# Fitting a nanobody to the helices and strands of a MarR regulator

A tyrosine on one strand of the target meets two loops of the starting nanobody at once, touching CDR1 and hydrogen-bonding to CDR3. It belongs to an EPS-associated transcriptional regulator of the MarR family, from Sphingomonadales. All structures and binding effects here are model predictions, and experiments might show something different.

Target sequence: MVSDKIAQQRDDVHFRVLRLLEARPDASQREIAEELGVSLGAINFCVKALIDKGHIKLANFKASKNKLGYVYVLTPEGIGHRAQLAAGFIKRKMAEFEAIQAELEQLRGEFDEDQAGLARE

Starting nanobody: QVQLVESGGGLVQPGRSLRLSCAASGYDISILPMAWYRQAPGKQRELVASIDTDGDTDYADSVKGRFTISRDNGKNTVYLQMNSLKPEDTAVYYCNVDNTDYWGQGTQVTVSS

Co-folded model of the target and the binder:
């Protein structure tokens, strides 16, 4: 169903965001969007959903006298959710890899036949 | 498209009040820290007031008791109420979301007699 593909895409973005924030908890939403190649609005929606579900939270701090800062903290529930999403993410990426590999094998064969035709002269 | 628009500045006499607005479009600012900064000519941009995602506020010592930051999540807008304005409050005021390096045009506040 088309709705399953949308949910899988959402889950993949959620996984990538959780994984990124575990490594770089001080990333801004714009930095997350740039790194993942996803729009700022989509990242904002994703982060809001993760906060609402209790998978991440913000920890506010004063970065300097004149600067407010914050970090994202994965909750135990968020760590578990990232783990649950990992299997589906890997499965979809393996399927993508296999599809790309099959396409490249087909194109390589076409290229080899074209080169053989050029060489007969 | 994500946008922030500052407004509400002007020329006022000492002791008067102004209310600045920062309206956001293209994303929900309710889950982001918000701050007002100001920059006077020849000076560094400085933090004036901040509000975190829990609604906790903080203020520069120079404005405590005179300025109030607030948020209206229904309008996706943050405000700065500035009371008892002084000549030293003269500056361009900027709204900042998520501690970004991107700054708008700001809104000019001029306090003089």
């Amino acid at each position: 169903m088309v709705s399953d593909k949308i949910a899988q895409q959402r889950d993949d973005v959620h996984f990538r965001v959780l994984r990124l924030l575990e490594a770089r908890p001080d990333a801004s939403q714009r930095e997350i969007a740039e790194e993942l190649g996803v729009s700022l609005g989509a990242i904002n929606f994703c982060v809001k959903a993760l906060i609402d579900k209790g998978h991440i939270k913000l920890a506010n701090f004063k970065a300097s006298k004149n600067k407010l800062g914050y970090v994202y903290v994965l909750t135990p529930e968020g760590i578990g959710h990232r783990a649950q999403l990992a299997a589906g993410f890997i499965k979809r990426k393996m399927a993508e890899f296999e599809a790309i590999q099959a396409e490249l094998e087909q194109l390589r064969g076409e290229f080899d036949e074209d080169q053989a035709g050029l060489a007969r002269e | 498209q994500v946008q922030l628009v500052e407004s509400g500045g002007g020329l006022v006499q000492p002791g008067r009040s102004l209310r600045l607005s920062c309206a956001a479009s293209g994303y929900d600012i309710s889950i982001l820290p918000m701050a007002w900064y100001r920059q006077a000519p020849g000076k560094q941009r400085e933090l004036v007031a901040s509000i975190d995602t829990d609604g906790d506020t903080d203020y520069a010592d120079s404005v405590k008791g005179r300025f109030t930051i607030s948020r209206d999540n229904g309008k996706n807008t943050v405000y700065l109420q500035m009371n008892s304005l002084k000549p030293e409050d003269t500056a361009v005021y900027y709204c900042n979301v998520d501690n970004t390096d991107y700054w708008g045009q700001g809104t000019q506040v001029t306090v003089s007699s």

Numbering is sequential along each chain, with no antibody scheme. Each variant is made from, and compared with, the best design so far, called the working design.

## CDR1 against the helical face

The first replacement is I31F, where the binder's isoleucine rests on target V47, K48 and I51. For binding to the target, I31F is predicted to be beneficial, and it enters the working design. The phenylalanine keeps those neighbours and adds N44, probably because a broad ring covers more of the helix. Binder Y27 gains a hydrogen bond to target Q29, while binder D28 loses its salt bridge to target K48.

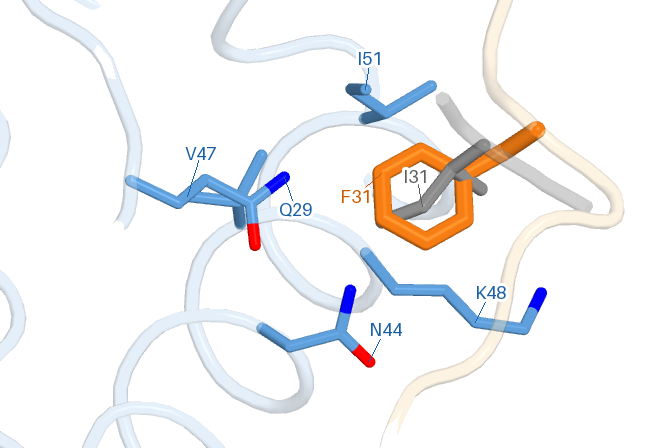
I31F, with the old side chain gray, the new one orange, and target N44, V47, K48 and I51 blue. Dashes in these pictures mark polar contacts in a single prediction; a bond that most other predictions lack is treated as absent in the text.

S30N and L32I alter residues that only graze the target, S30 at K48 and L32 at Q29, N44, L58, Y70 and Y72. With both present, the binder's hold is expected to loosen sharply. No reliable pose emerges, so the cause stays open.

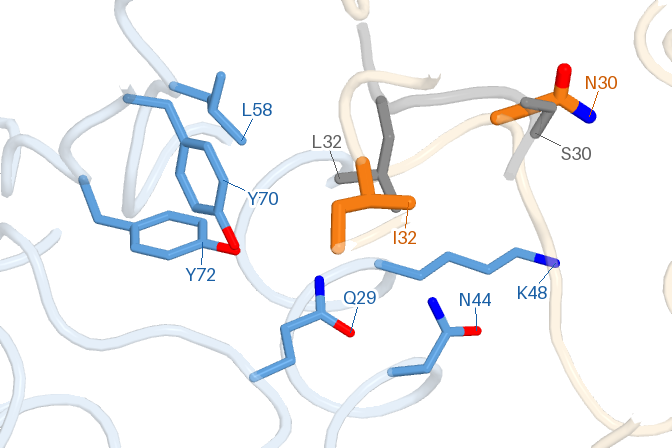
S30N and L32I beside target Q29, N44, K48 and Y70.

D28R comes with F31Q. Binder D28 lies against target K48 and hydrogen-bonds through its backbone to N44, while F31 covers the adjoining helical patch. Predicted affinity falls far below that of the working design. The complex cannot be placed with confidence, but arginine near a lysine and an amide on a greasy patch are both plausible liabilities.

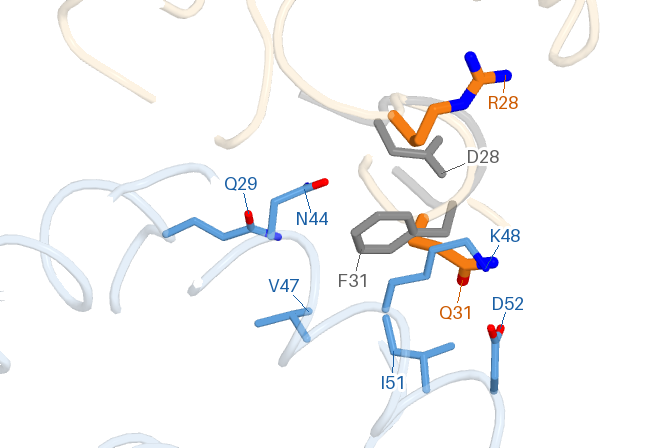
D28R and F31Q with target N44, V47, K48 and I51.

L32V shortens the leucine that skims the target from Q29 to Y72. It is expected to lower affinity. Valine brushes only Q29, the pose shifts, and binder F31 comes away from target N44 and V47, although the D28 salt bridge returns. Leucine may help position the neighbouring ring.

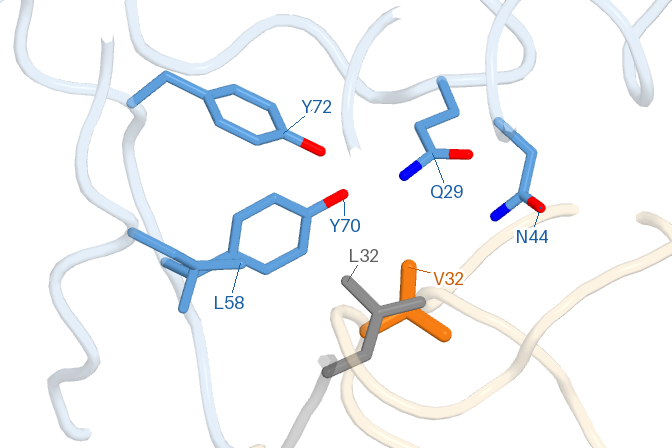
L32V near target Q29, N44, L58 and Y70.

## The binder's loops and the target's strands

F31N replaces the ring on the helix, and N99V replaces a CDR3 asparagine that touches target S28 and Y70 and bonds to the Y70 backbone. For binding, the pair is modelled as harmful. V99 pairs backbones with target Q29 and lies on L58 and Y70, but N31 hardly reaches K48. The uncovered helix is the likely cost, though neither replacement is tested alone.

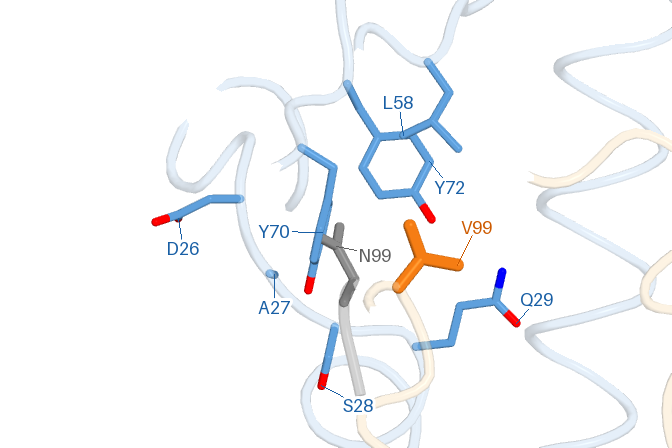
N99V among target S28, Q29, L58 and Y70.

D28E lengthens the acid beside target N44 and K48, and P33I replaces a proline resting on target Y70. With these in place, the predicted hold loosens. E28 keeps the aspartate's contacts, while I33 meets L58, N60 and Y70 and makes a backbone hydrogen bond to Y70. These added contacts do not explain the loss.

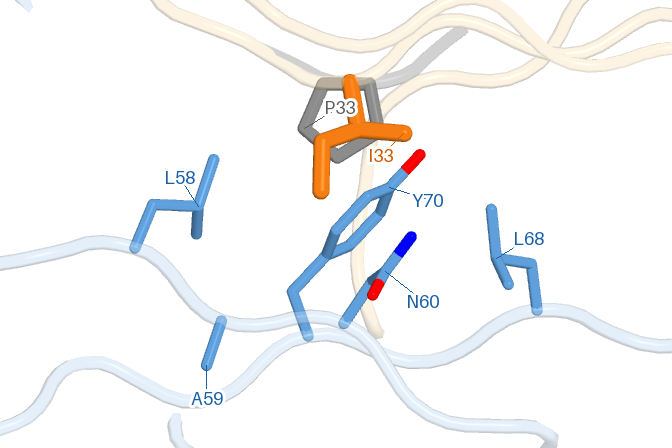
P33I facing target L58, N60 and Y70.

P33L changes the same proline, and D98N neutralizes an aspartate that by now only skirts target Y70. Computed affinity improves over the working design, and both are carried forward. L33 settles on target N60 and L68, and N98 on L68 and Y70. In the binder's framework, L47 gains a backbone hydrogen bond to target N66, while Y37 lets go of target K67 and L68. Better coverage of L68 by the loops may be the benefit, from either replacement or both.

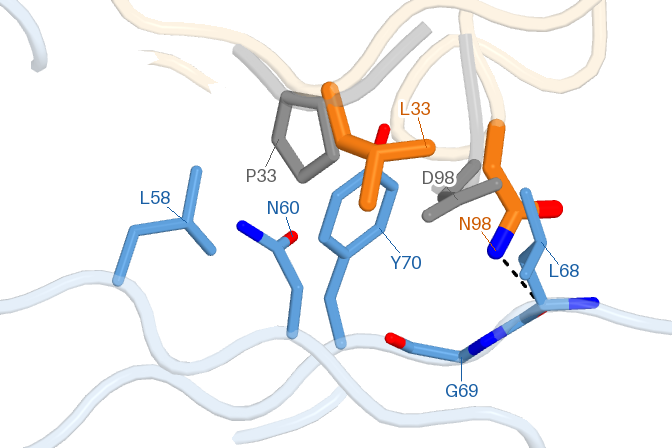
P33L and D98N around target N60, L68 and Y70.

L32M puts a flexible chain in place of the leucine lightly touching target Q29, N44 and L58. It is expected to weaken binding. Methionine retains only a glancing contact with Q29, as valine does, which suggests that leucine's particular shape matters here.

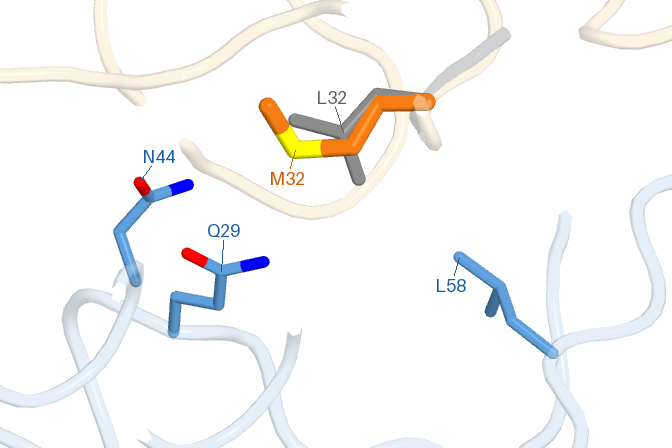
L32M near target Q29, N44 and L58.

S50D changes a CDR2 serine at the edge of target L68, and T100S changes a threonine with no consistent target contact. The predicted effect on binding is harmful. D50 forms a salt bridge with target K62, and S100 stays unengaged. The bridge may not repay the cost of stripping water from a carboxylate, or the threonine may support its own loop.

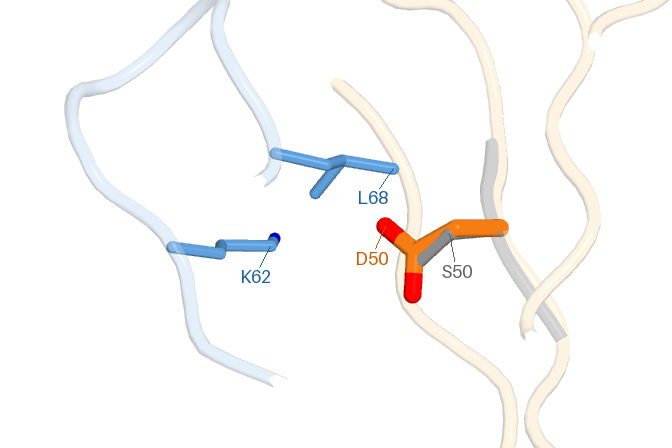
S50D with target K62 and L68.

N98W and N99T replace adjacent asparagines. Binder N98 lies on target L68 and Y70, while N99 touches Y70 and now pairs backbones with Q29. With both replacements, the modelled hold weakens. W98 adds packing and a hydrogen bond at target G69, and T99 adds L58 and another bond to Q29. The contacts give no clear reason, although the extra bulk could strain this short CDR3.

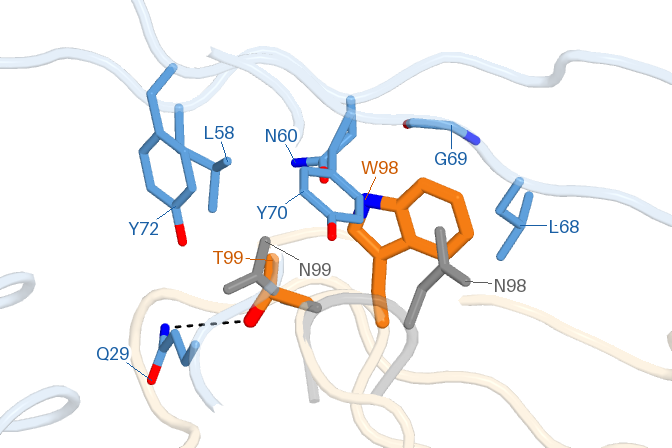
N98W and N99T against target Q29, L58, L68, G69 and Y70.

## Around target N44 and Q29

D28N removes the charge beside target K48, and N99G removes the side chain on target Y70, at the position paired with Q29. Predicted affinity is greatly diminished, and there is no dependable pose. Weaker attraction to the lysine and a floppier CDR3 are both possible causes.

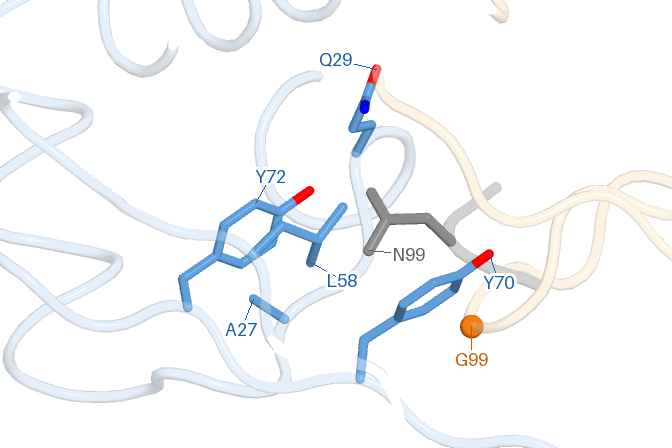
N99G laid onto the earlier design's pose, near target Q29, L58 and Y70.

F31M alone exchanges the ring on target N44, V47, K48 and I51 for a flexible hydrophobic chain. It is expected to lower affinity drastically. No trustworthy pose results, but taken with the isoleucine comparison, this suggests that the patch needs a ring's breadth and rigidity as well as hydrophobicity.

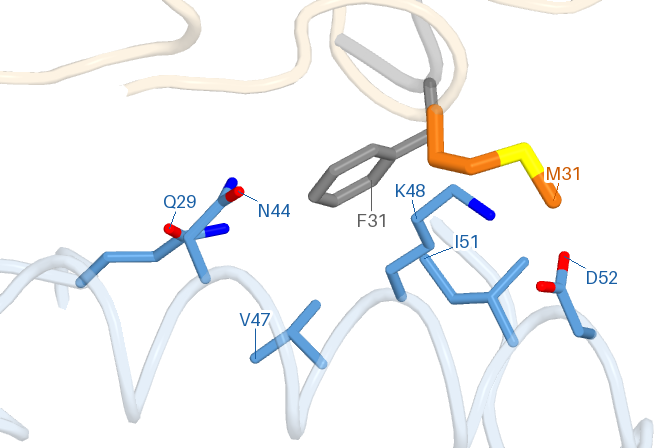
F31M at target N44, V47, K48 and I51.

Y27S and D28N alter the tyrosine lying on target N44 and the aspartate whose backbone bonds to it. For binding, the pair is predicted to be very harmful. The binder's placement becomes uncertain. Asparagine could in principle keep a backbone bond, so the missing ring or charge is the likelier cause.

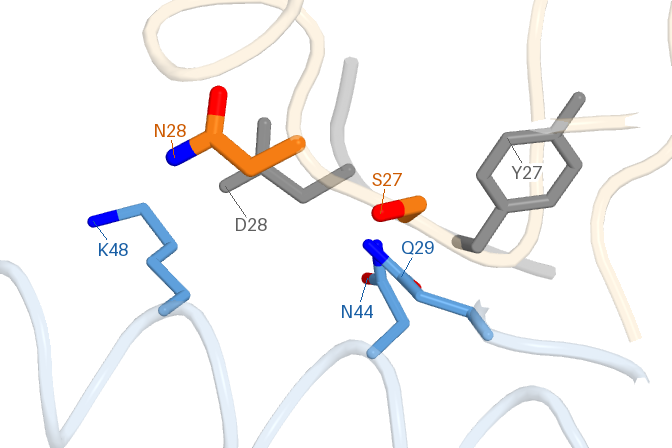
Y27S and D28N laid onto the earlier design's pose, with target Q29, N44 and K48.

Y27S with D28G changes those same partners of target N44, this time deleting the side chain against K48. With both present, the computed hold loosens severely. Again no convincing pose appears. Two small residues probably leave little to cover the helix, and glycine may make CDR1 more mobile.

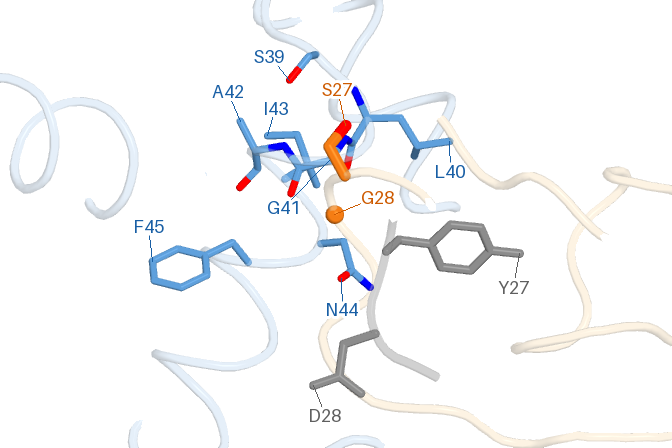
Y27S and D28G laid onto the earlier design's pose, along target L40, G41 and N44.

## The flanks of CDR1 and CDR3

G26D changes a glycine just touching target G41, and L33F enlarges the leucine on target N60 and L68. Predicted affinity drops relative to the working design. D26 stays peripheral, F33 trades L68 for L58 and Y70, and binder L47 loses its bond to target N66. Isoleucine at 33 makes the same contacts, so this arrangement may be unfavorable, though both come with a second replacement.

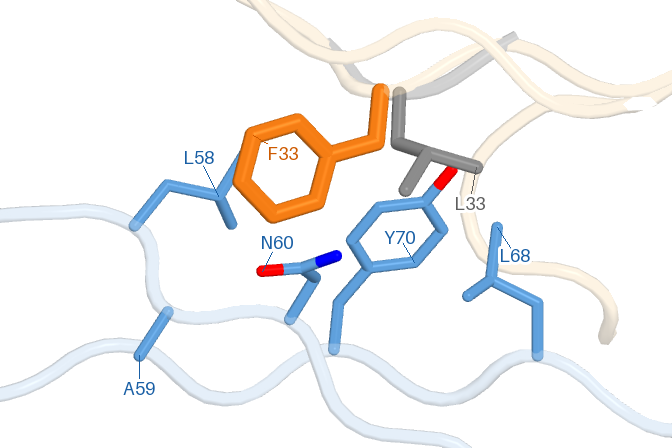
L33F among target L58, N60, L68 and Y70.

S30H and N99D replace the serine grazing target K48 and the asparagine engaging target Q29 and Y70. Together they are expected to reduce affinity steeply. The pose is too uncertain to interpret, though a charge near target L58 and Y70 could be costly to bury.

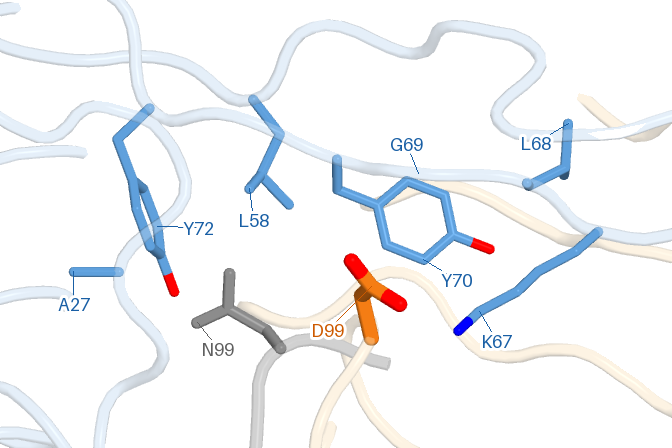
N99D near target L58, Y70 and Y72.

Y27T alone replaces the ring lying on target N44. Its modelled effect on binding is severely harmful, leaving no reliable pose. Together with the serine variants, it suggests that a small polar side chain cannot stand in for this ring.

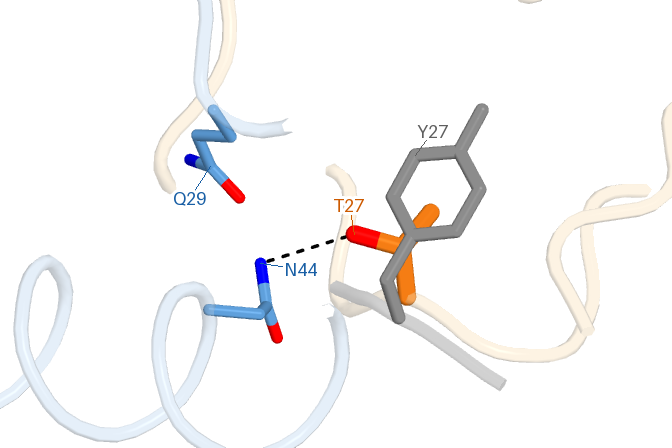
Y27T beside target Q29 and N44.

L33M changes the leucine on target N60 and L68, and D101S an aspartate in marginal contact with target R30. With both present, the predicted hold stays about the same, and neither is carried forward. M33 keeps leucine's partners, S101 remains marginal, and binder Y102 gains contact with R30. Methionine seems a reasonable substitute here.

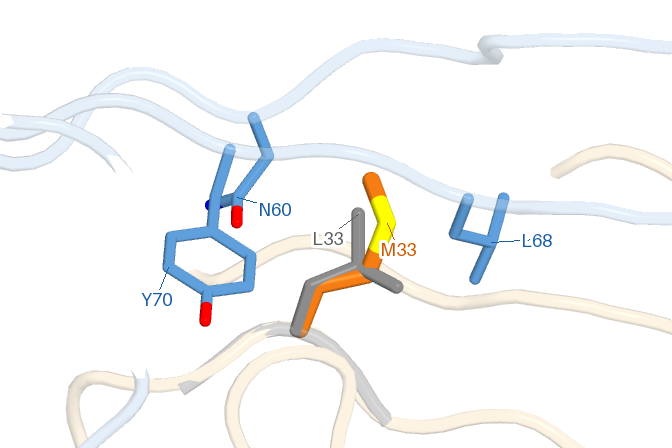
L33M with target N60, L68 and Y70.

Y27F removes the hydroxyl from the ring on target N44, and N99S shortens the residue at target Q29 and Y70. Predicted affinity improves over the working design, and both are kept. F27 still lies on N44, so the hydroxyl appears dispensable. S99 keeps the backbone pairing and Y70 and adds L58. Binder N98 gains a bond to the target G69 backbone but leaves Y70, and binder L33 leaves target L68. A small serine may let CDR3 settle more comfortably, but the credit cannot be divided.

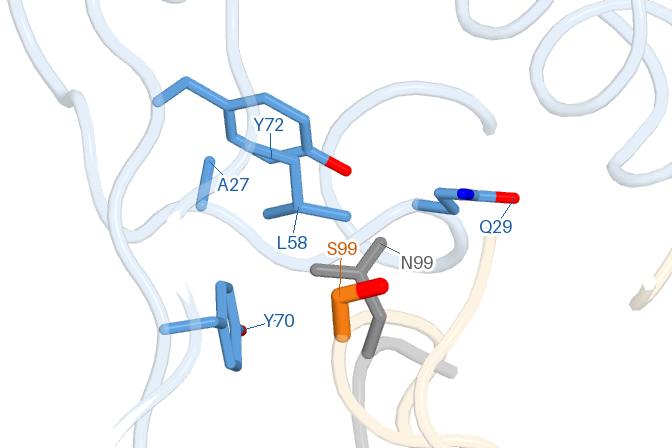
N99S beside target Q29, L58 and Y70.

## The whole interface

The best design carries Y27F, I31F, P33L, D98N and N99S. It is predicted to bind far better than the start, with moderate confidence in the modelled interface.

Final nanobody: QVQLVESGGGLVQPGRSLRLSCAASGFDISFLLMAWYRQAPGKQRELVASIDTDGDTDYADSVKGRFTISRDNGKNTVYLQMNSLKPEDTAVYYCNVNSTDYWGQGTQVTVSS

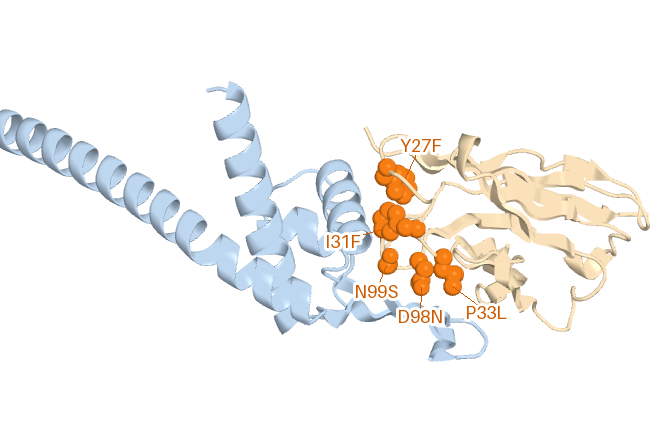
The final complex, with the target pale blue, the binder pale orange and the changed side chains as orange spheres.

On the helical face, the predictions favor aromatic rings at binder positions 27 and 31, the first against target N44 and the second spanning N44, V47, K48 and I51. They also favor keeping L32, despite its sparse contacts. Binder D28 supplies a backbone bond to N44 and an acid near K48, though it is never varied alone.

Along the strands the evidence comes from paired replacements. It favors leucine or methionine at binder 33 near target N60, a neutral amide at 98 bonding to N60 and G69, and a small serine at 99 that lies on L58 and Y70 and pairs backbones with Q29. Binder L47 on target N66 and L68, and the salt bridge from binder D58 to target K62, complete this side.

The predictions argue against giving up either CDR1 ring and, more tentatively, against bulkier residues at 98 and 99 or new acids at 50 and 99. Extra contacts alone are a poor guide, since several variants gain them and still lose predicted affinity.